Minibinder variants against an archaeal DUF3194 protein

A lone histidine sat midway along an exposed strand of the target, a highly acidic DUF3194 domain-containing protein from Archaea. All structures and outcomes here were computed, with changes in binding judged by a prediction model's score and never measured at the bench.

Target sequence: MEPTDEEVVRTAAEAAEGFVFSRYRRSEVDDLDVTVHFEDGLLEVDVYLNVEDGAADDVAEDAVLAAESAVDELFAEREE

Starting binder: GPARARARRPAPSPSGLVETESIRFFLINGVPYYTVFFVEAETKAEADRERARLKAEFEAEARRAQ

The predicted pose of the binder on its target:
Amino acid sequence: MEPTDEEVVRTAAEAAEGFVFSRYRRSEVDDLDVTVHFEDGLLEVDVYLNVEDGAADDVAEDAVLAAESAVDELFAEREE
Amino acid sequence: GPARARARRPAPSPSGLVETESIRFFLINGVPYYTVFFVEAETKAEADRERARLKAEFEAEARRAQ
Repeated sequence: MEPTDEEVVRTAAEAAEGFVFSRYRRSEVDDLDVTVHFEDGLLEVDVYLNVEDGAADDVAEDAVLAAESAVDELFAEREE
Repeated sequence: GPARARARRPAPSPSGLVETESIRFFLINGVPYYTVFFVEAETKAEADRERARLKAEFEAEARRAQ
């Protein structure tokens, strides 16, 4: 059975959030805004992250990759 | 400082609606605020407007609680 569109956006958003907080404690993150859209076979993942760390750009990019990877895993799990 | 990343990619099994999940986390004076919005709309513009409205309401409520 196929994942629902709600499951897809939730899975992507939670993975991005999980990645960010795997790198930073919540007390270190000033601002996080993860947005995932799913429309017409197109998934858009957008991560905004404000932390006092020179590597923040790399972490935001990796959070997006984590979201995409989690969605790939979701579809792979649902193959029958 | 602020950082942002975005990706767009194909995914299987599209619906006829725009599905949006948004996670919002922020600190005000060391106090954490967290919420999740789920928005379903017929167009992306409509979904974006509703998300922005919900975000603004949440942020206002958090500031009022201070």

The binder's first strand paired with the target backbone from Leu43 to Val51, and its second with the stretch from Asp30 to Phe38. The binder's helix lay over the target's histidine, His37. This design served as the first lead.

The first mutant had aspartate in place of Glu21, a second-strand residue that rested against the target's Val9, Arg10 and Ala13 and paired with its Val36. It was far inferior by the score. No reliable pose emerged, so a shorter reach toward the target helix was only a possible explanation.

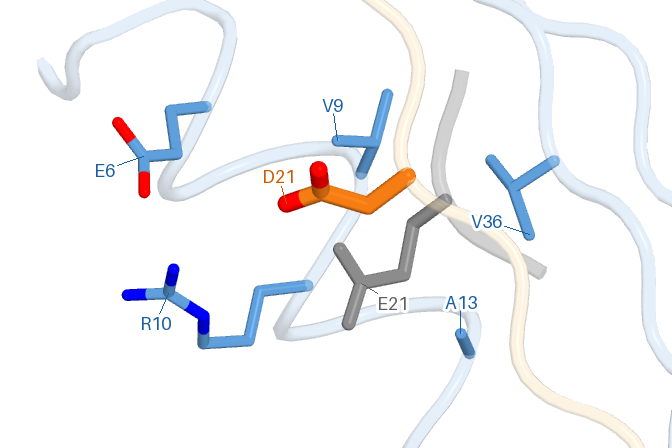
Aspartate (orange) in place of Glu21 (gray), laid onto the earlier pose, with target Val9, Arg10, Ala13 and Val36 in blue. Each close-up shows one of several predicted models, with close polar atoms joined by dashes; only those that persist from model to model count as bonds in the text.

Arginine in place of Phe26 changed a second-strand residue that only grazed the target's Asp30 and Asp31. By the score, this mutant was inferior to the current lead. It could not be placed with confidence, leaving no contacts to explain why a positive charge failed beside these acids.

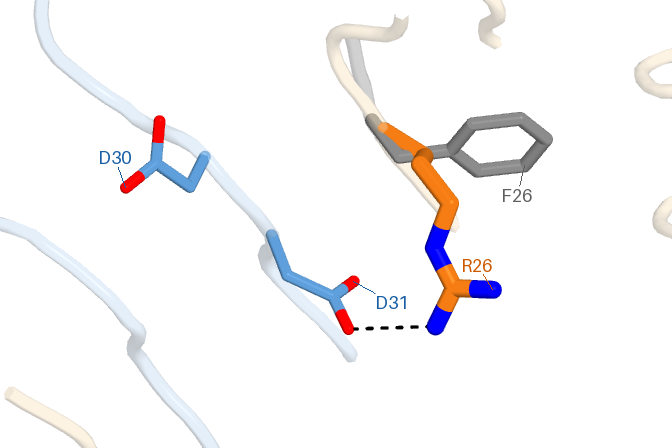
Arginine in place of Phe26, near target Asp30 and Asp31.

On the binder's helix, arginine went in place of Lys44, which lay against target His37 and formed a salt bridge with target Glu44. The mutant was far superior by the score and became the current lead. Arg44 kept both contacts and added a hydrogen bond to His37. Its broad guanidinium group probably served the histidine and the acid together more easily than lysine's single amine.

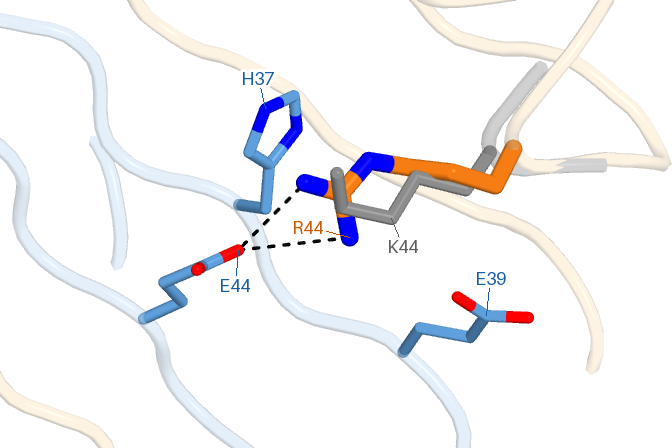
Arginine in place of Lys44, with target His37, Glu39 and Glu44.

The next mutant combined leucine in place of Ala7 with leucine in place of Phe25. Ala7, on the first strand, paired with target Val45, while Phe25, on the second, nestled against target Phe21, Arg26 and Val29. The pair proved far inferior by the score. Leu7 reached target Val64 and Glu68, and Leu25 kept the ring's neighbours, but binder Arg24 lost its salt bridge to target Asp33. Leucine may have filled the aromatic site poorly, though this mutant alone could not separate the replacements.

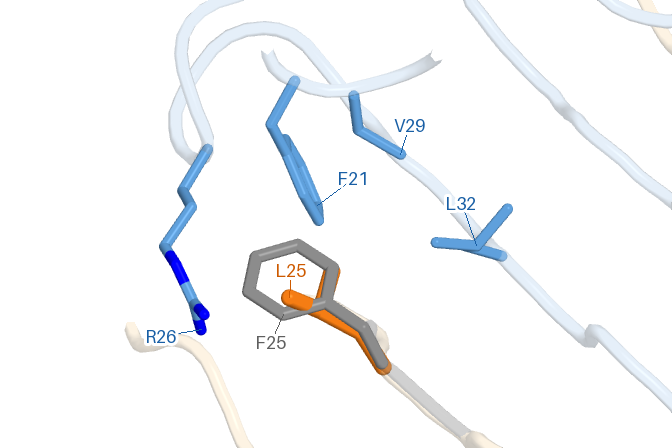
Leucine in place of Phe25, among target Phe21, Arg26, Val29 and Leu32.

Arginine in place of Val18 came with serine in place of Tyr34. The second-strand valine had touched target Glu39, and the third-strand tyrosine had leaned on target Glu17 and hydrogen-bonded to it. The score rated this mutant far inferior. Arg18 formed salt bridges with target Glu39 and Asp40, whereas Ser34 scarcely reached Glu17. Losing the tyrosine may have outweighed the new charge pairs, but neither replacement was tested alone.

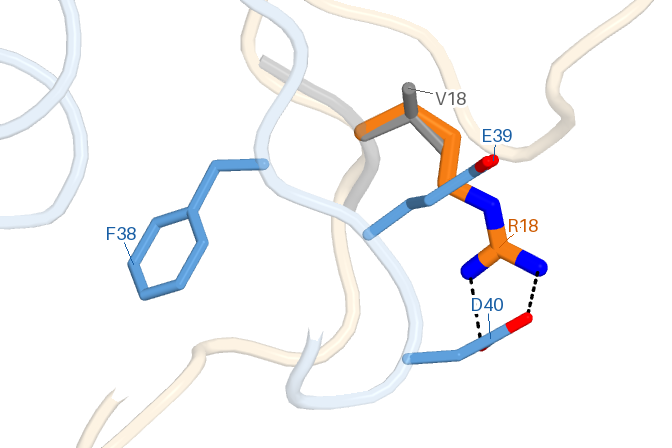
Arginine in place of Val18, beside target Phe38, Glu39 and Asp40.

Lysine was tried in place of Arg24, which bridged from the second strand to target Asp31 and Asp33 and hydrogen-bonded to the backbone of target Leu32. The result was inferior by the score. Lys24 kept the salt bridges but lost the bond to Leu32, suggesting that arginine's hydrogen-bonding geometry mattered beyond its charge.

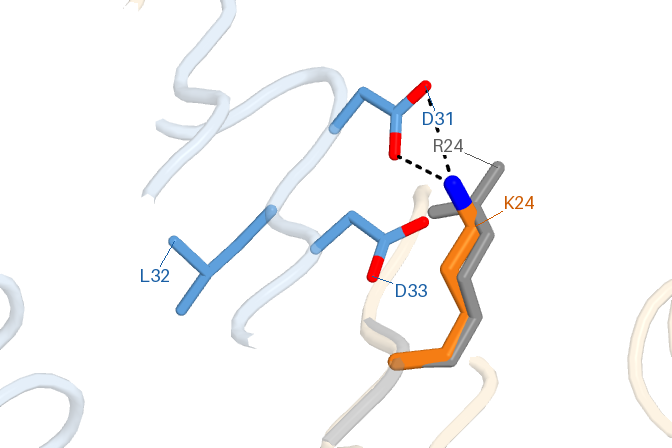
Lysine in place of Arg24, with target Asp31, Leu32 and Asp33.

Leucine in place of Ala7 was then tested alone, at a position where alanine offered only backbone pairing with target Val45. Superior by the score, it became the current lead. Leu7 lay against Val64 and Glu68 of a target helix, and binder Ala5 also reached Val64, so added nonpolar burial was the likely benefit. This pointed to Leu25 as the liability in the earlier double mutant.

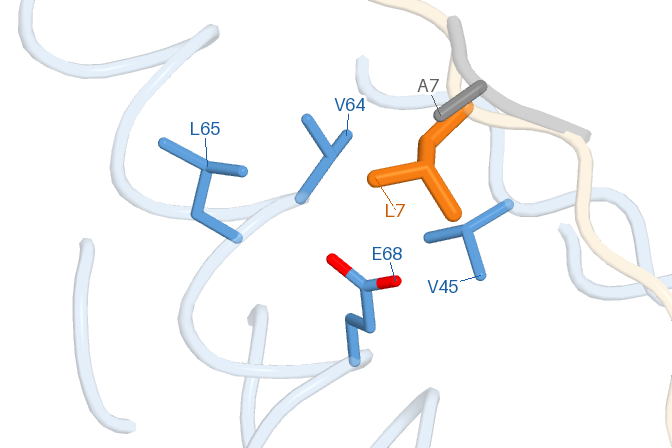
Leucine in place of Ala7, with target Val45, Val64, Leu65 and Glu68.

Glutamate in place of Asp48 lengthened a binder helix residue that by now only brushed target His37. This mutant was inferior by the score. Glu48 gained a hydrogen bond to His37 while binder Arg44 lost its own, so the longer acid seemed to displace a more useful partner.

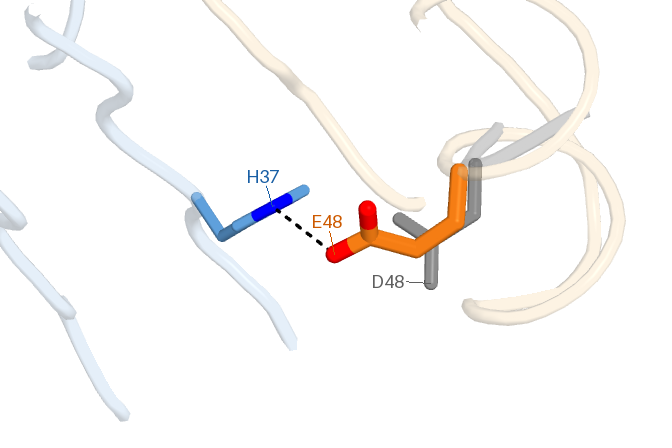
Glutamate in place of Asp48, next to target His37.

Histidine in place of Arg8 was paired with serine in place of Pro14. On the first strand, Arg8 had touched target Leu42 and formed a salt bridge with target Glu44; in the following loop, Pro14 had hardly met target Asp5. The combination was superior by the score, and both replacements were carried forward. His8 still lay against Leu42 and Glu44 without the salt bridge, while binder Ser14 and Ser15 gained hydrogen bonds to Asp5. Better anchoring of the loop was plausible, although the credit could not be divided.

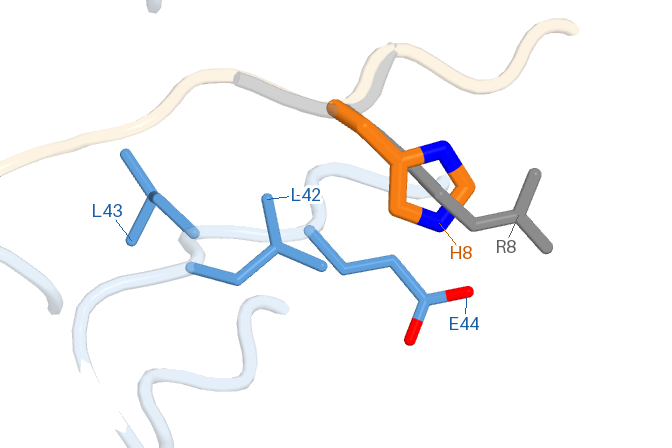
Histidine in place of Arg8, with target Leu42, Leu43 and Glu44.

Another mutant carried tyrosine in place of Ala11 and alanine in place of Glu19. The loop alanine had touched target Phe38 and Phe75, and the second-strand glutamate had rested on target Val9 and the like-charged Asp5. By the score, it was about level with the current lead, which stayed. Tyr11 added contact with target Leu43 and Val71 and hydrogen bonds to Asp72 and the Glu68 backbone, and Ala19 removed the charge conflict. Binder Ser22 lost a hydrogen bond to target Thr35, but the contacts did not clearly explain the tie.

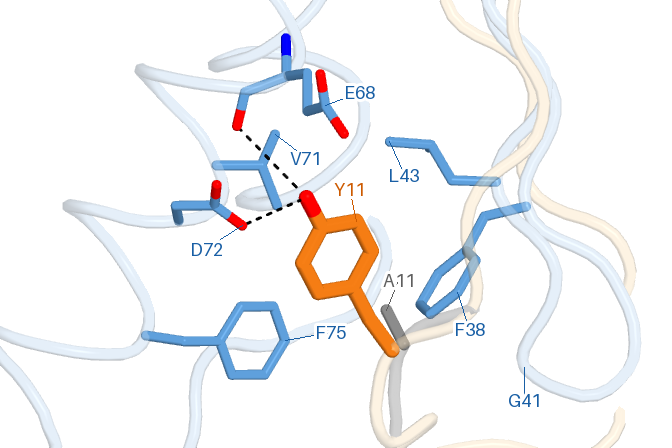
Tyrosine in place of Ala11, among target Phe38, Leu43, Val71, Asp72 and Phe75.

Leucine in place of Arg51 altered a binder helix residue that now made only glancing contact with target Thr35 and His37. The score ranked it superior, making it the current lead. Leu51 itself merely skimmed Thr35. Among other shifts, binder Pro10 met target Leu42 and binder Ser22 bonded to target Asp33, so the benefit may have been indirect.

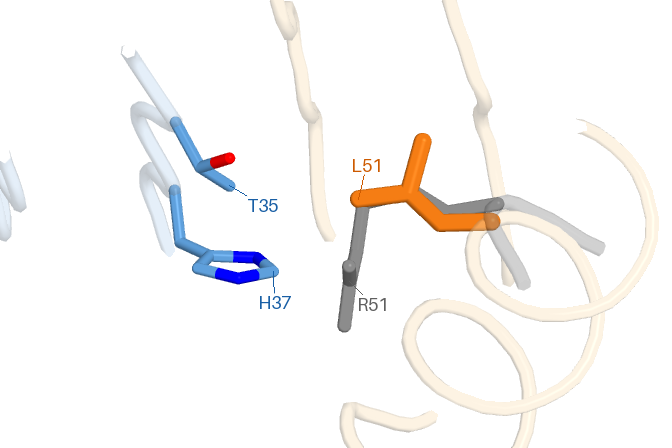
Leucine in place of Arg51, near target Thr35 and His37.

Early in the first strand, leucine went in place of Ala3, which paired with target Leu49 and sat against target Ala56 and Asp57. It came out inferior by the score. Leu3 touched Asp57 and Ala60 instead, and binder Gly1 lost its backbone bond to target Val51. The extra bulk probably lifted the end of the strand.

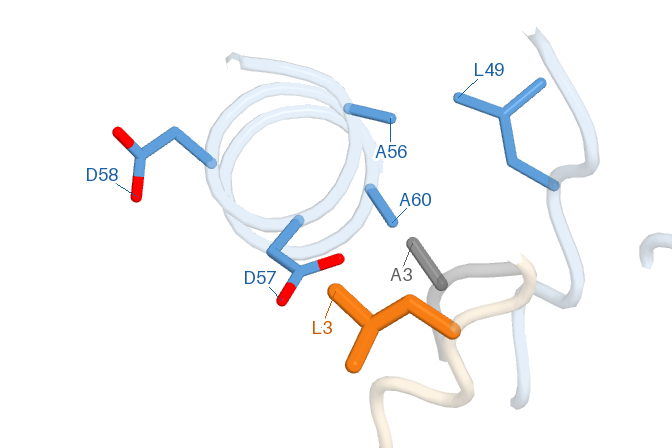
Leucine in place of Ala3, with target Leu49, Ala56, Asp57 and Ala60.

Tyrosine in place of Ala11 returned, this time with alanine in place of Leu27. Ala11 had touched target Phe38 and Phe75, and Leu27, on the second strand, target Ser27 and Val29. The score was essentially unchanged, and neither replacement was kept. Tyr11 made its wider contacts again, while Ala27 retained only backbone pairing with target Asp30. A gain and a loss may have cancelled, or both may have mattered little.

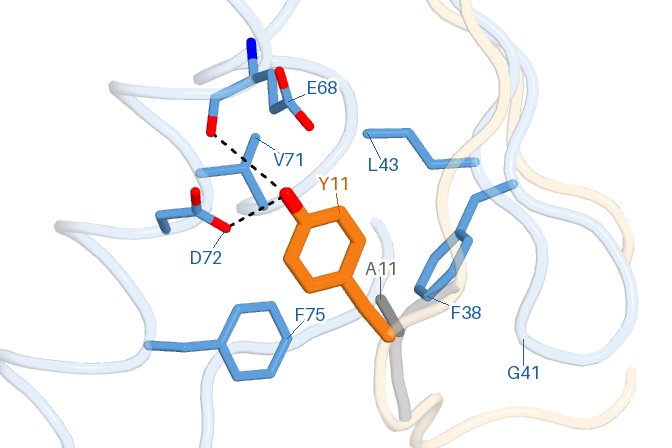
Tyrosine in place of Ala11, with target Phe38, Gly41, Glu68, Asp72 and Phe75.

Phenylalanine was put in place of Arg9, a first-strand residue that touched target Val71 and formed a salt bridge with target Asp72. This mutant was comparable by the score and was set aside. The ring lay against target Leu43, Val45, Glu68 and Val71, apparently trading a charge pair for nonpolar contact of similar worth.

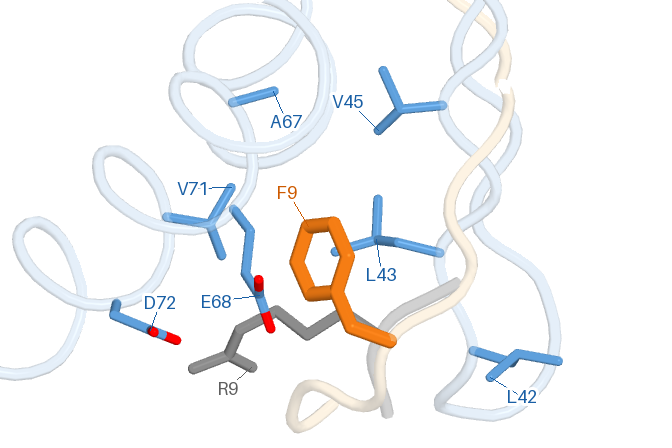
Phenylalanine in place of Arg9, among target Leu43, Val45, Glu68, Val71 and Asp72.

Leucine in place of Ala5 enlarged a first-strand residue that paired with target Val47 and faced target Ala60 and Val64. By the score it was inferior. The strand slipped in register, so that Leu5 paired with target Val45 and binder Ala3 with Val47, and the bonds to target Leu49 and Val51 disappeared. Leucine seemingly lacked room and moved into the site that binder Leu7 had filled.

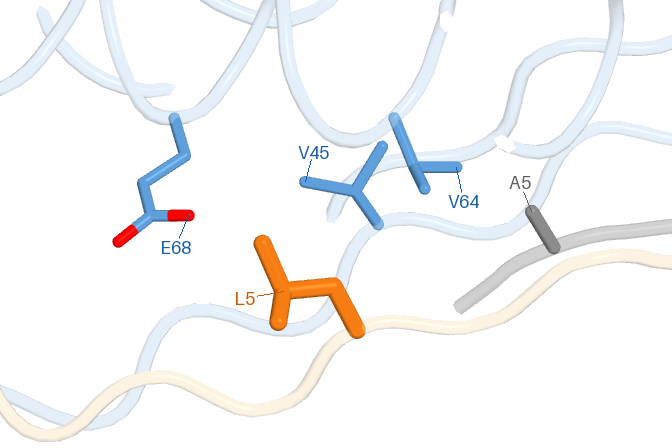
Leucine in place of Ala5, with the old binder laid onto the new pose, near target Val45, Val64 and Glu68.

Tyrosine in place of Ala11 was also combined with tryptophan in place of Glu19. The alanine had touched target Phe38 and Phe75, and the glutamate target Asp5. The mutant roughly matched the current lead by the score and was not adopted. Tyr11 again reached the target helix, and Trp19 covered target Asp5, Glu6 and Val9. The contacts did not show why this added surface brought no gain.

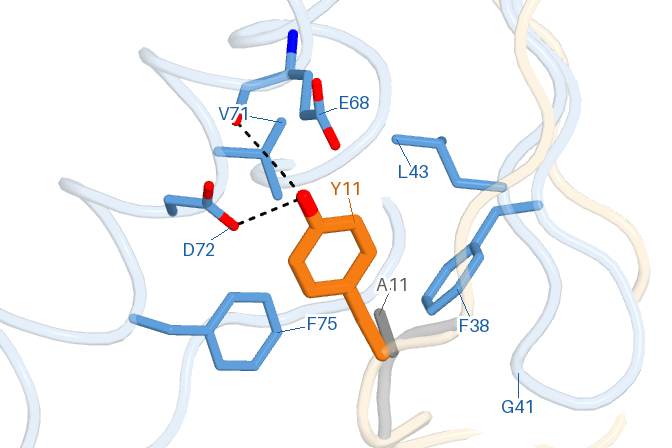
Tyrosine in place of Ala11, beside target Phe38, Leu43, Glu68, Val71 and Phe75.

Lysine in place of Arg6 changed a first-strand residue that touched target Glu44 and formed a salt bridge with target Asp46. The score showed no clear difference, and the current lead stood. Lys6 lay against both acids without a salt bridge, suggesting that nearby positive charge was enough.

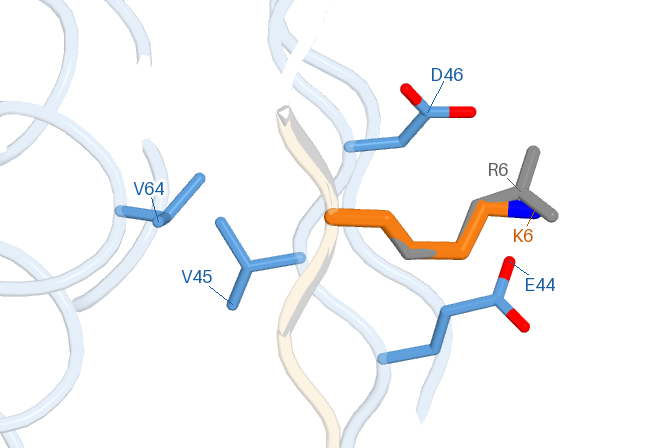
Lysine in place of Arg6, with target Glu44, Val45 and Asp46.

The best design carried Leu7, His8, Ser14, Arg44 and Leu51. It was far superior to the start by the score, and its interface was predicted with confidence.

Final binder: GPARARLHRPAPSSSGLVETESIRFFLINGVPYYTVFFVEAETRAEADRELARLKAEFEAEARRAQ

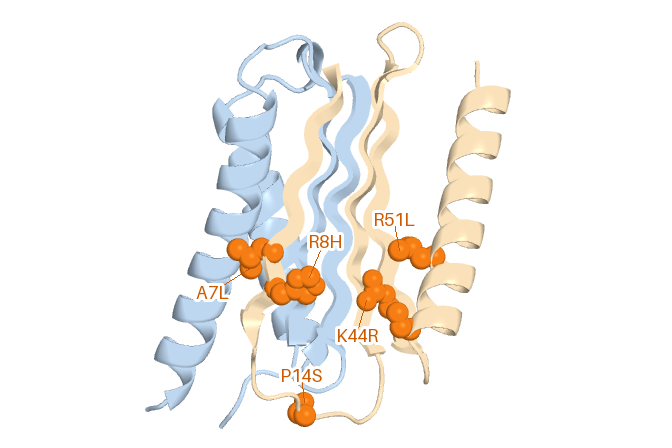
The final complex, with the target pale blue, the binder pale orange and side chains that differ from the start as orange spheres.

Overall, the predictions favored a binder whose first two strands paired with the target's backbone. On the first, they preferred alanine at positions 3 and 5 and leucine at 7, against target Val64 and Glu68. On the second, they preferred long Glu21, aromatic Phe25 and Phe26, and Arg24 with its charge and hydrogen bonding. From the helix, Arg44 served target His37 and Glu44, and leucine suited position 51. Support for binder His8, Ser14 and Tyr34 came only from paired replacements, while positions 6, 9, 11, 19 and 27 tolerated the changes tried.

The predictions argued against bulk at binder positions 3 and 5, a shorter acid at 21, lysine at 24 or 44, loss of the rings at 25 and 26, and a longer acid at 48 that could compete for the target's histidine.